Binder variants against a DUF2383 domain-containing protein

The target was a DUF2383 domain-containing protein.

Target sequence: MNTNTTAPNEVVKECIDTCNSLLRGELSAVETYQKAIDKFDDDVFVTQLKDLQRSHMDSVSELRKHVIEMNGNPESDSGAWGNFANGVQSAANFFGDNAALSSLEAGEAYGQKDYENALEKDIMPEARALIQTTLLPRCRRNQEILDALEEAA

Starting binder sequence: MSPLQRKQLREMEDLQRQFDEFLELFKEEGAEQDKLDVMTDFHNSIMKGPRKQAAKDAAAEAAAQ

Modelled complex:
Amino acid sequence: MNTNTTAPNEVVKECIDTCNSLLRGELSAVETYQKAIDKFDDDVFVTQLKDLQRSHMDSVSELRKHVIEMNGNPESDSGAWGNFANGVQSAANFFGDNAALSSLEAGEAYGQKDYENALEKDIMPEARALIQTTLLPRCRRNQEILDALEEAA
Amino acid sequence: MSPLQRKQLREMEDLQRQFDEFLELFKEEGAEQDKLDVMTDFHNSIMKGPRKQAAKDAAAEAAAQ
Repeated sequence: MNTNTTAPNEVVKECIDTCNSLLRGELSAVETYQKAIDKFDDDVFVTQLKDLQRSHMDSVSELRKHVIEMNGNPESDSGAWGNFANGVQSAANFFGDNAALSSLEAGEAYGQKDYENALEKDIMPEARALIQTTLLPRCRRNQEILDALEEAA
Repeated sequence: MSPLQRKQLREMEDLQRQFDEFLELFKEEGAEQDKLDVMTDFHNSIMKGPRKQAAKDAAAEAAAQ
């Protein structure tokens, strides 16, 4: 480790901000999945979408816990991004089942890129491990599931 | 242009307008370029479904003539 990196307090503050940004993204995913769930009538699709939504609720819990461990204040709403993402999902729902699923997959890809970008930052080792071992793999698996649902739709 | 095609176009234009406004908000708040790039990729991705459905509906309407 060289001495010209971000100061320790500044690294913790930036890590809190990064994790809160990711948390708002996960909160918005819970919301957009609910909009999609409300659209679909088929029990198989609804069950799968609820499972995907549950995976994002787990990510919310894990990010909240980690922010608290860093003595940060975890965000409780999805904020401006959530407002936008919900509007997008409502519009996508208008175009039909495939557009609704494709919008959710776009959201997963957005989250994956957000996690990948976070790993490029000077974040706490614990946050890095959480992203690498749990959160990012979850996003990748969710995209595979959505691909299968789009093919079945 | 049919009533369905007109409404679909309006929805896609509204999505574009919402994205443009949202992107400007994040720029004004000082969002880094990598975040803006992720947002742009998101927008490009969410437009694929609506464009595909609109093309499908237009083809179906043309075939019904």

Every structure and effect on binding described here was computed, so each is a presumably sensible estimate and none is a measurement.

1. The first variant changed P to L at position 50, in the binder's second helix, and was predicted to strengthen binding greatly. Proline had rested against the target's F95. Leucine kept that contact and also reached target A92, while the binder's I46 gained a contact with target A106. The longer nonpolar side chain probably covered this hydrophobic patch more fully, and removing a proline, which lacks a backbone amide hydrogen, may also have steadied the helix. This variant became the running best.

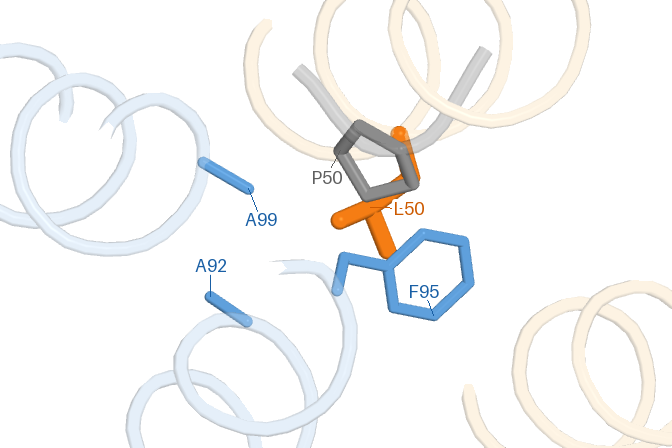
P to L at position 50, with the old side chain in gray, the new one in orange, and target residues A92, F95 and A99 in blue. Each close-up shows one of several predicted models, with close polar atoms joined by dashes; the discussion ignores those that don't recur across predictions.

2. Changing F to M at position 26, in the first helix, was favored by the calculation. Phenylalanine had lain against target A80, which methionine only grazed, but the binder's M39 now met target Y110. The benefit may therefore have been indirect, with a flexible side chain letting its neighbors settle where a rigid ring had not. The mutation joined L50 in the running best.

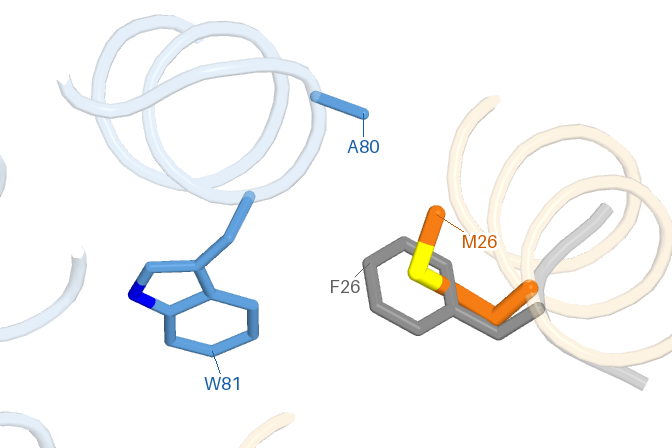
F to M at position 26, with target residues A80 and W81.

3. The mutation of F to I at position 42, in the second helix, was predicted to be strongly deleterious. The ring had nestled among target W81, F84, V88, A106, G107 and Y110, whereas isoleucine reached only A106 and Y110. Elsewhere, binder L15 lost target A91, binder Q18 lost target F84, and the salt bridge from binder E32 to target K121 disappeared. A smaller, branched side chain apparently could not fill this pocket, despite being hydrophobic.

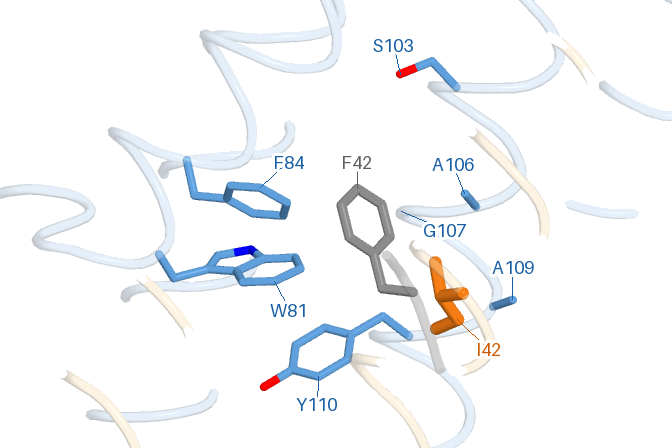
F to I at position 42, among target residues including W81, F84, A106, G107 and Y110.

4. With E to I at position 11, in the first helix, the predicted effect was neutral. Glutamate had already leaned on target F94 and F95, presumably through the nonpolar stem of its side chain. Isoleucine kept both and added target A91, and binder L4 came into contact with target F94. These extra contacts brought no clear advantage, so the running best retained glutamate.

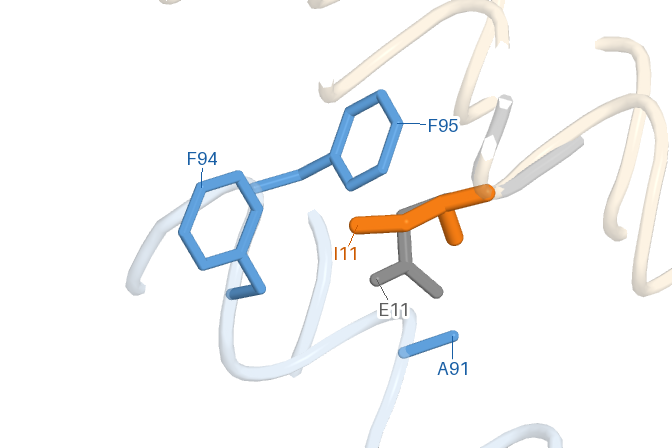
E to I at position 11, beside target residues A91, F94 and F95.

5. A variant carrying F to I at position 19, in the first helix, was far less likely to bind, by the model. Both side chains touched target F84, and binder M39 gained a contact with it. However, binder Q18 lost that same residue, binder E32 lost its salt bridge to target K121, and binder K35 lost its hydrogen bond to target Y110. A broad aromatic ring may have seated the helix against F84 in a way that isoleucine could not.

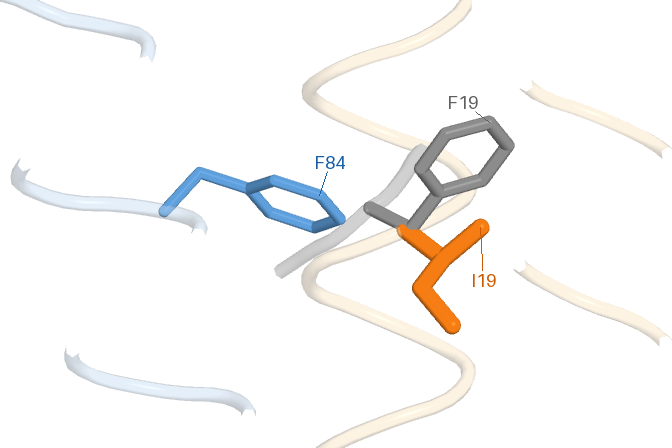
F to I at position 19, with target residue F84.

6. Next came D to A at position 34, in the second helix, which was expected neither to help nor to hurt. Aspartate had sat against target N117, and the shorter alanine scarcely reached it. That contact seemed to contribute little, although alanine's preference for helices could have offset a small loss. The running best was unchanged.

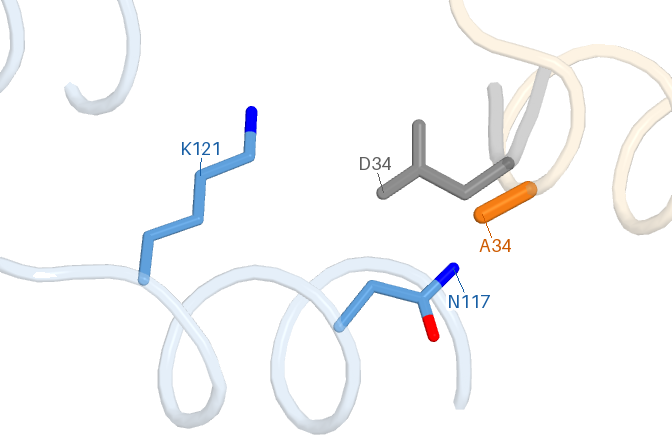
D to A at position 34, near target residues N117 and K121.

7. The calculation was indifferent to V to A at position 38, in the second helix. Alanine still met target Y110 and K113, as valine had, although the salt bridge between binder D41 and target K113 was lost. Neither valine's extra bulk nor that ion pair appeared essential, perhaps because water competes well for charged groups at a protein's surface. The mutation was not kept.

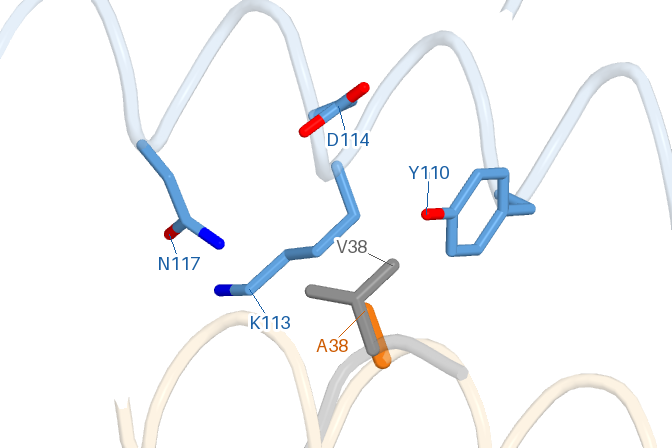
V to A at position 38, with target residues Y110, K113, D114 and N117.

8. Mutating E to L at position 11, in the first helix, left predicted binding about level with the running best. Leucine lay against target F94 and F95, just as glutamate had, and binder L4 again picked up target F94. Together with the isoleucine variant, this suggested that a more hydrophobic side chain offered little here, even beside aromatic rings. Glutamate stayed.

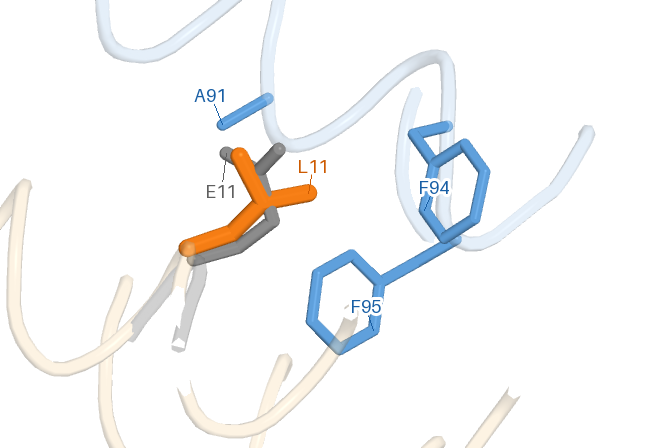
E to L at position 11, beside target residues A91, F94 and F95.

9. The mutation of V to G at position 38, in the second helix, was predicted to be neutral. Without a side chain, the position lost target K113 and only brushed target Y110, and binder K35 no longer formed its hydrogen bond to Y110. Glycine also tends to loosen helices, so its tolerance here suggested that the interface depended little on this position. The running best kept valine.

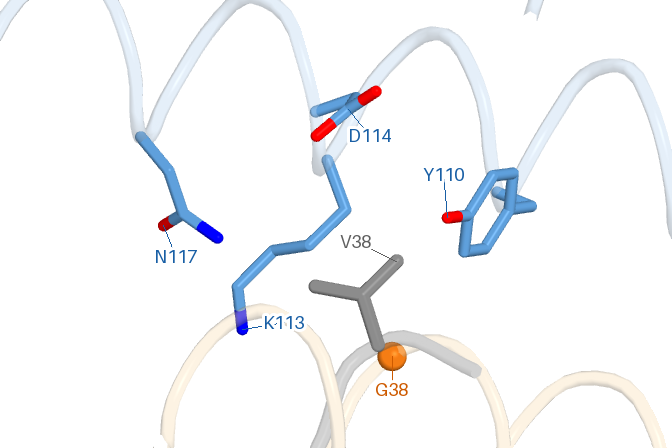
V to G at position 38, with target residues Y110, K113, D114 and N117.

10. Changing Q to S at position 8, in the first helix, was expected to hurt. Serine still touched target F95, as glutamine had, but farther along the helix binder Q18 lost target F84. The local contacts did not explain the result. Serine is shorter and less inclined to form helices, so it may have offered less surface or weaker helical support. The variant was set aside.

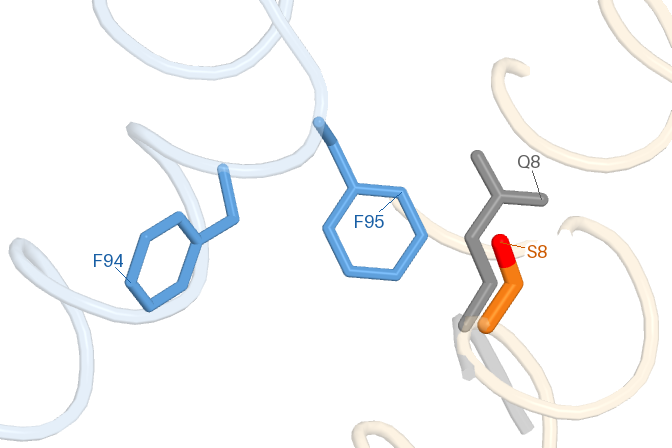
Q to S at position 8, near target residues F94 and F95.

11. A binder with K to M at position 7, in the first helix, was about as likely to bind as the running best, by the model. Lysine had rested on target F94, while methionine made no lasting contact with the target. Both the positive charge and this contact with F94 therefore seemed dispensable. The mutation was not carried forward.

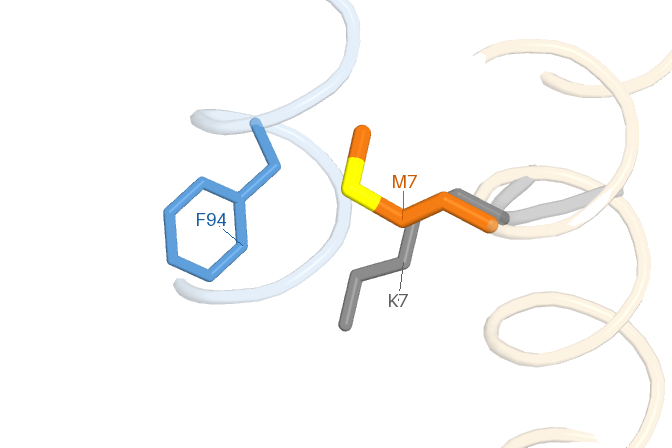
K to M at position 7, with target residue F94.

12. The change of A to E at position 54, in the second helix, was neither favored nor disfavored by the calculation. Alanine had only skimmed target F95, and glutamate did the same. The position probably lay at the rim of the interface, where a longer, charged side chain could turn toward water. Alanine remained in the running best.

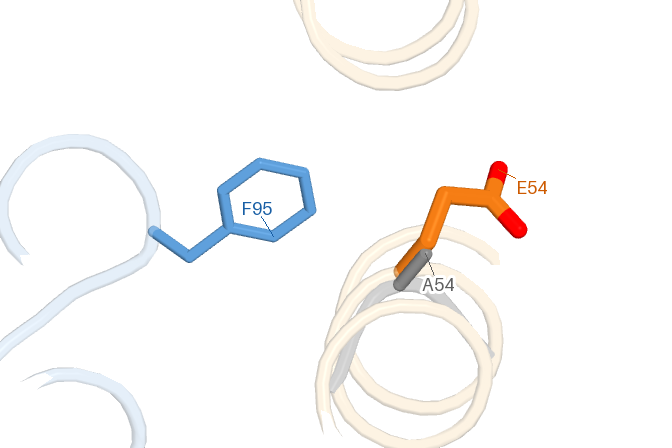
A to E at position 54, with target residue F95.

13. For R to K at position 6, in the first helix, the prediction was essentially no change in binding. Neither side chain engaged the target consistently. Exchanging one long, positively charged residue for another presumably left the binder's surface much as it was, and the running best kept arginine.

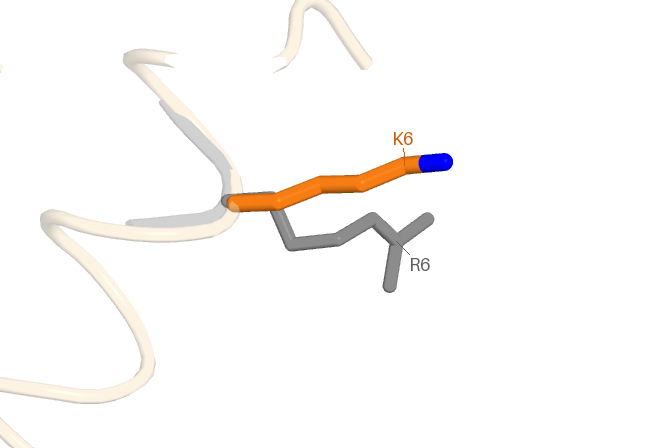
R to K at position 6, with no target residue near enough to be drawn.

14. Mutating L to I at position 50, in the second helix, was predicted to weaken binding. Leucine had spanned target A92 and F95, but isoleucine held only F95, and binder M12 lost its own contact with that ring. The two side chains are isomers, so shape was the likely cause: isoleucine branches closer to the backbone and, like the original proline, fell short of A92. Leucine stayed.

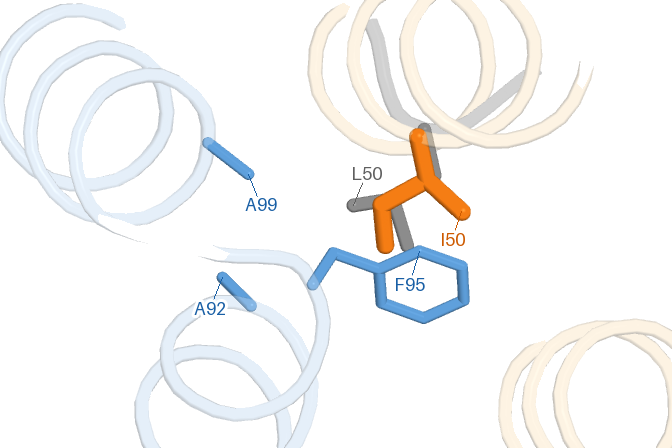
L to I at position 50, with target residues A92, F95 and A99.

15. The calculation strongly disfavored F to N at position 42, in the second helix. Of the target pocket that had surrounded phenylalanine, asparagine touched only Y110. Binder D41 also lost its salt bridge to target K113, and binder I46 lost target S103. A small polar amide is a poor match for a largely nonpolar hollow, but since isoleucine had also fared badly, the missing ring was probably the shared problem.

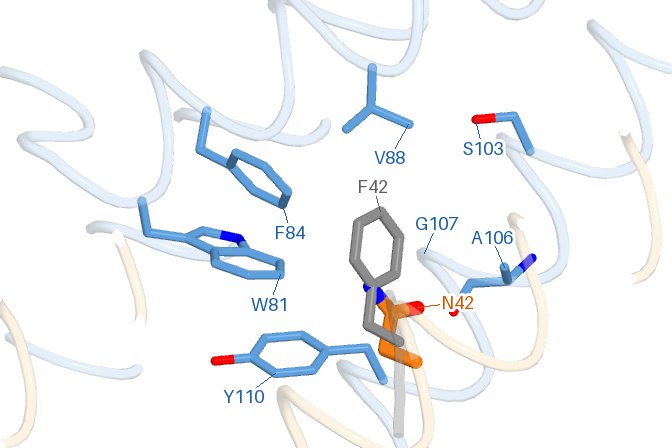
F to N at position 42, among target residues including W81, F84, V88, A106 and Y110.

16. The mutation of L to T at position 25, in the first helix, was expected to make little difference. Leucine had made only glancing contact with target A80, and the smaller, more polar threonine had no persistent partner on the target. There was apparently little to lose at this position, and the running best stood.

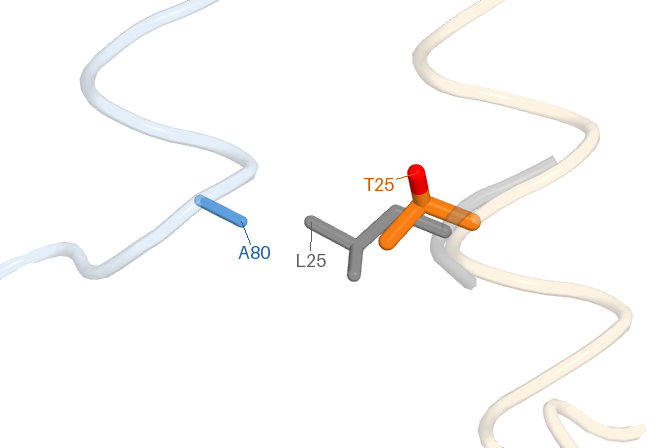
L to T at position 25, with target residue A80.

17. Changing F to V at position 19, in the first helix, was predicted to weaken binding severely. Valine remained in touch with target F84, but binder L15 lost target A91 and binder Q18 lost target F84. As with isoleucine, the local contact survived while others gave way, suggesting that the ring's size and flat shape supported the surrounding interface. Phenylalanine was retained.

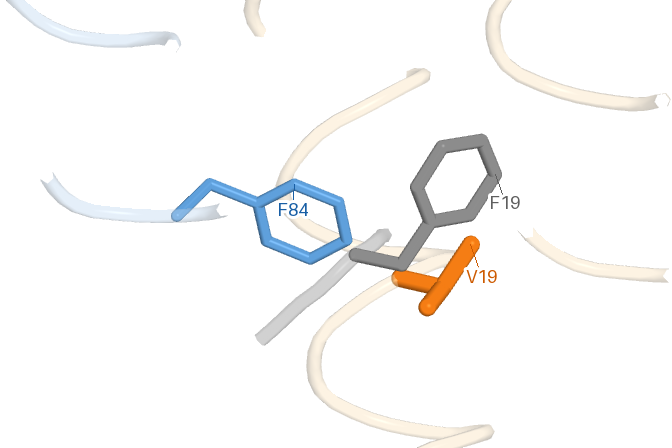
F to V at position 19, with target residue F84.

The best design overall was variant 2, which combined P to L at position 50 with F to M at position 26. By the model, it was far more likely to bind than the starting design, and its interface was predicted with confidence.

Final binder sequence: MSPLQRKQLREMEDLQRQFDEFLELMKEEGAEQDKLDVMTDFHNSIMKGLRKQAAKDAAAEAAAQ

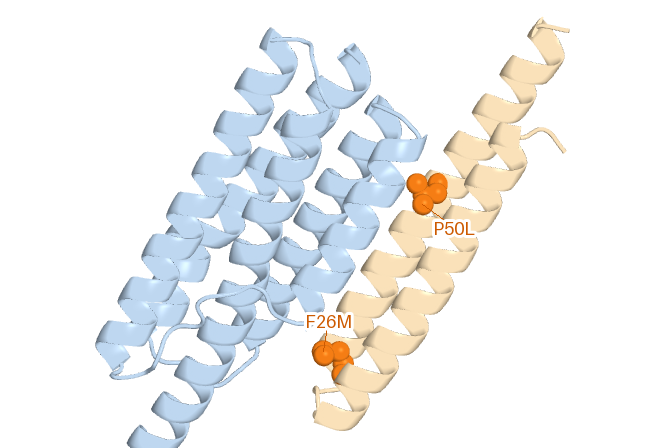
The whole final complex, with the target in pale blue, the binder in pale orange, and the mutated side chains M26 and L50 as orange spheres.

Taken together, the predictions favored a binder that fitted well-shaped hydrophobic side chains against the target's aromatic helical surface. They called for phenylalanine at binder position 42, in the pocket lined by target W81, F84, V88, A106, G107 and Y110, and phenylalanine at position 19, against target F84. They preferred leucine at position 50, spanning target A92 and F95, along with methionine over phenylalanine at position 26 and glutamine over serine at position 8.

Binder L15, F22 and I46 added nonpolar contacts, and binder E32, K35 and D41 formed salt bridges with target K121, D114 and K113, respectively. None of these was mutated, so their side-chain preferences remained untested. Positions 6, 7, 11, 25, 34, 38 and 54 tolerated the mutations tried, without a predicted gain.

The choices to avoid, according to the calculation, were smaller, nonaromatic side chains at positions 19 and 42, proline or isoleucine at position 50, and serine at position 8. Hydrophobicity alone was not enough for this target, and the predictions favored keeping the rings at positions 19 and 42 together with the reach of leucine at position 50.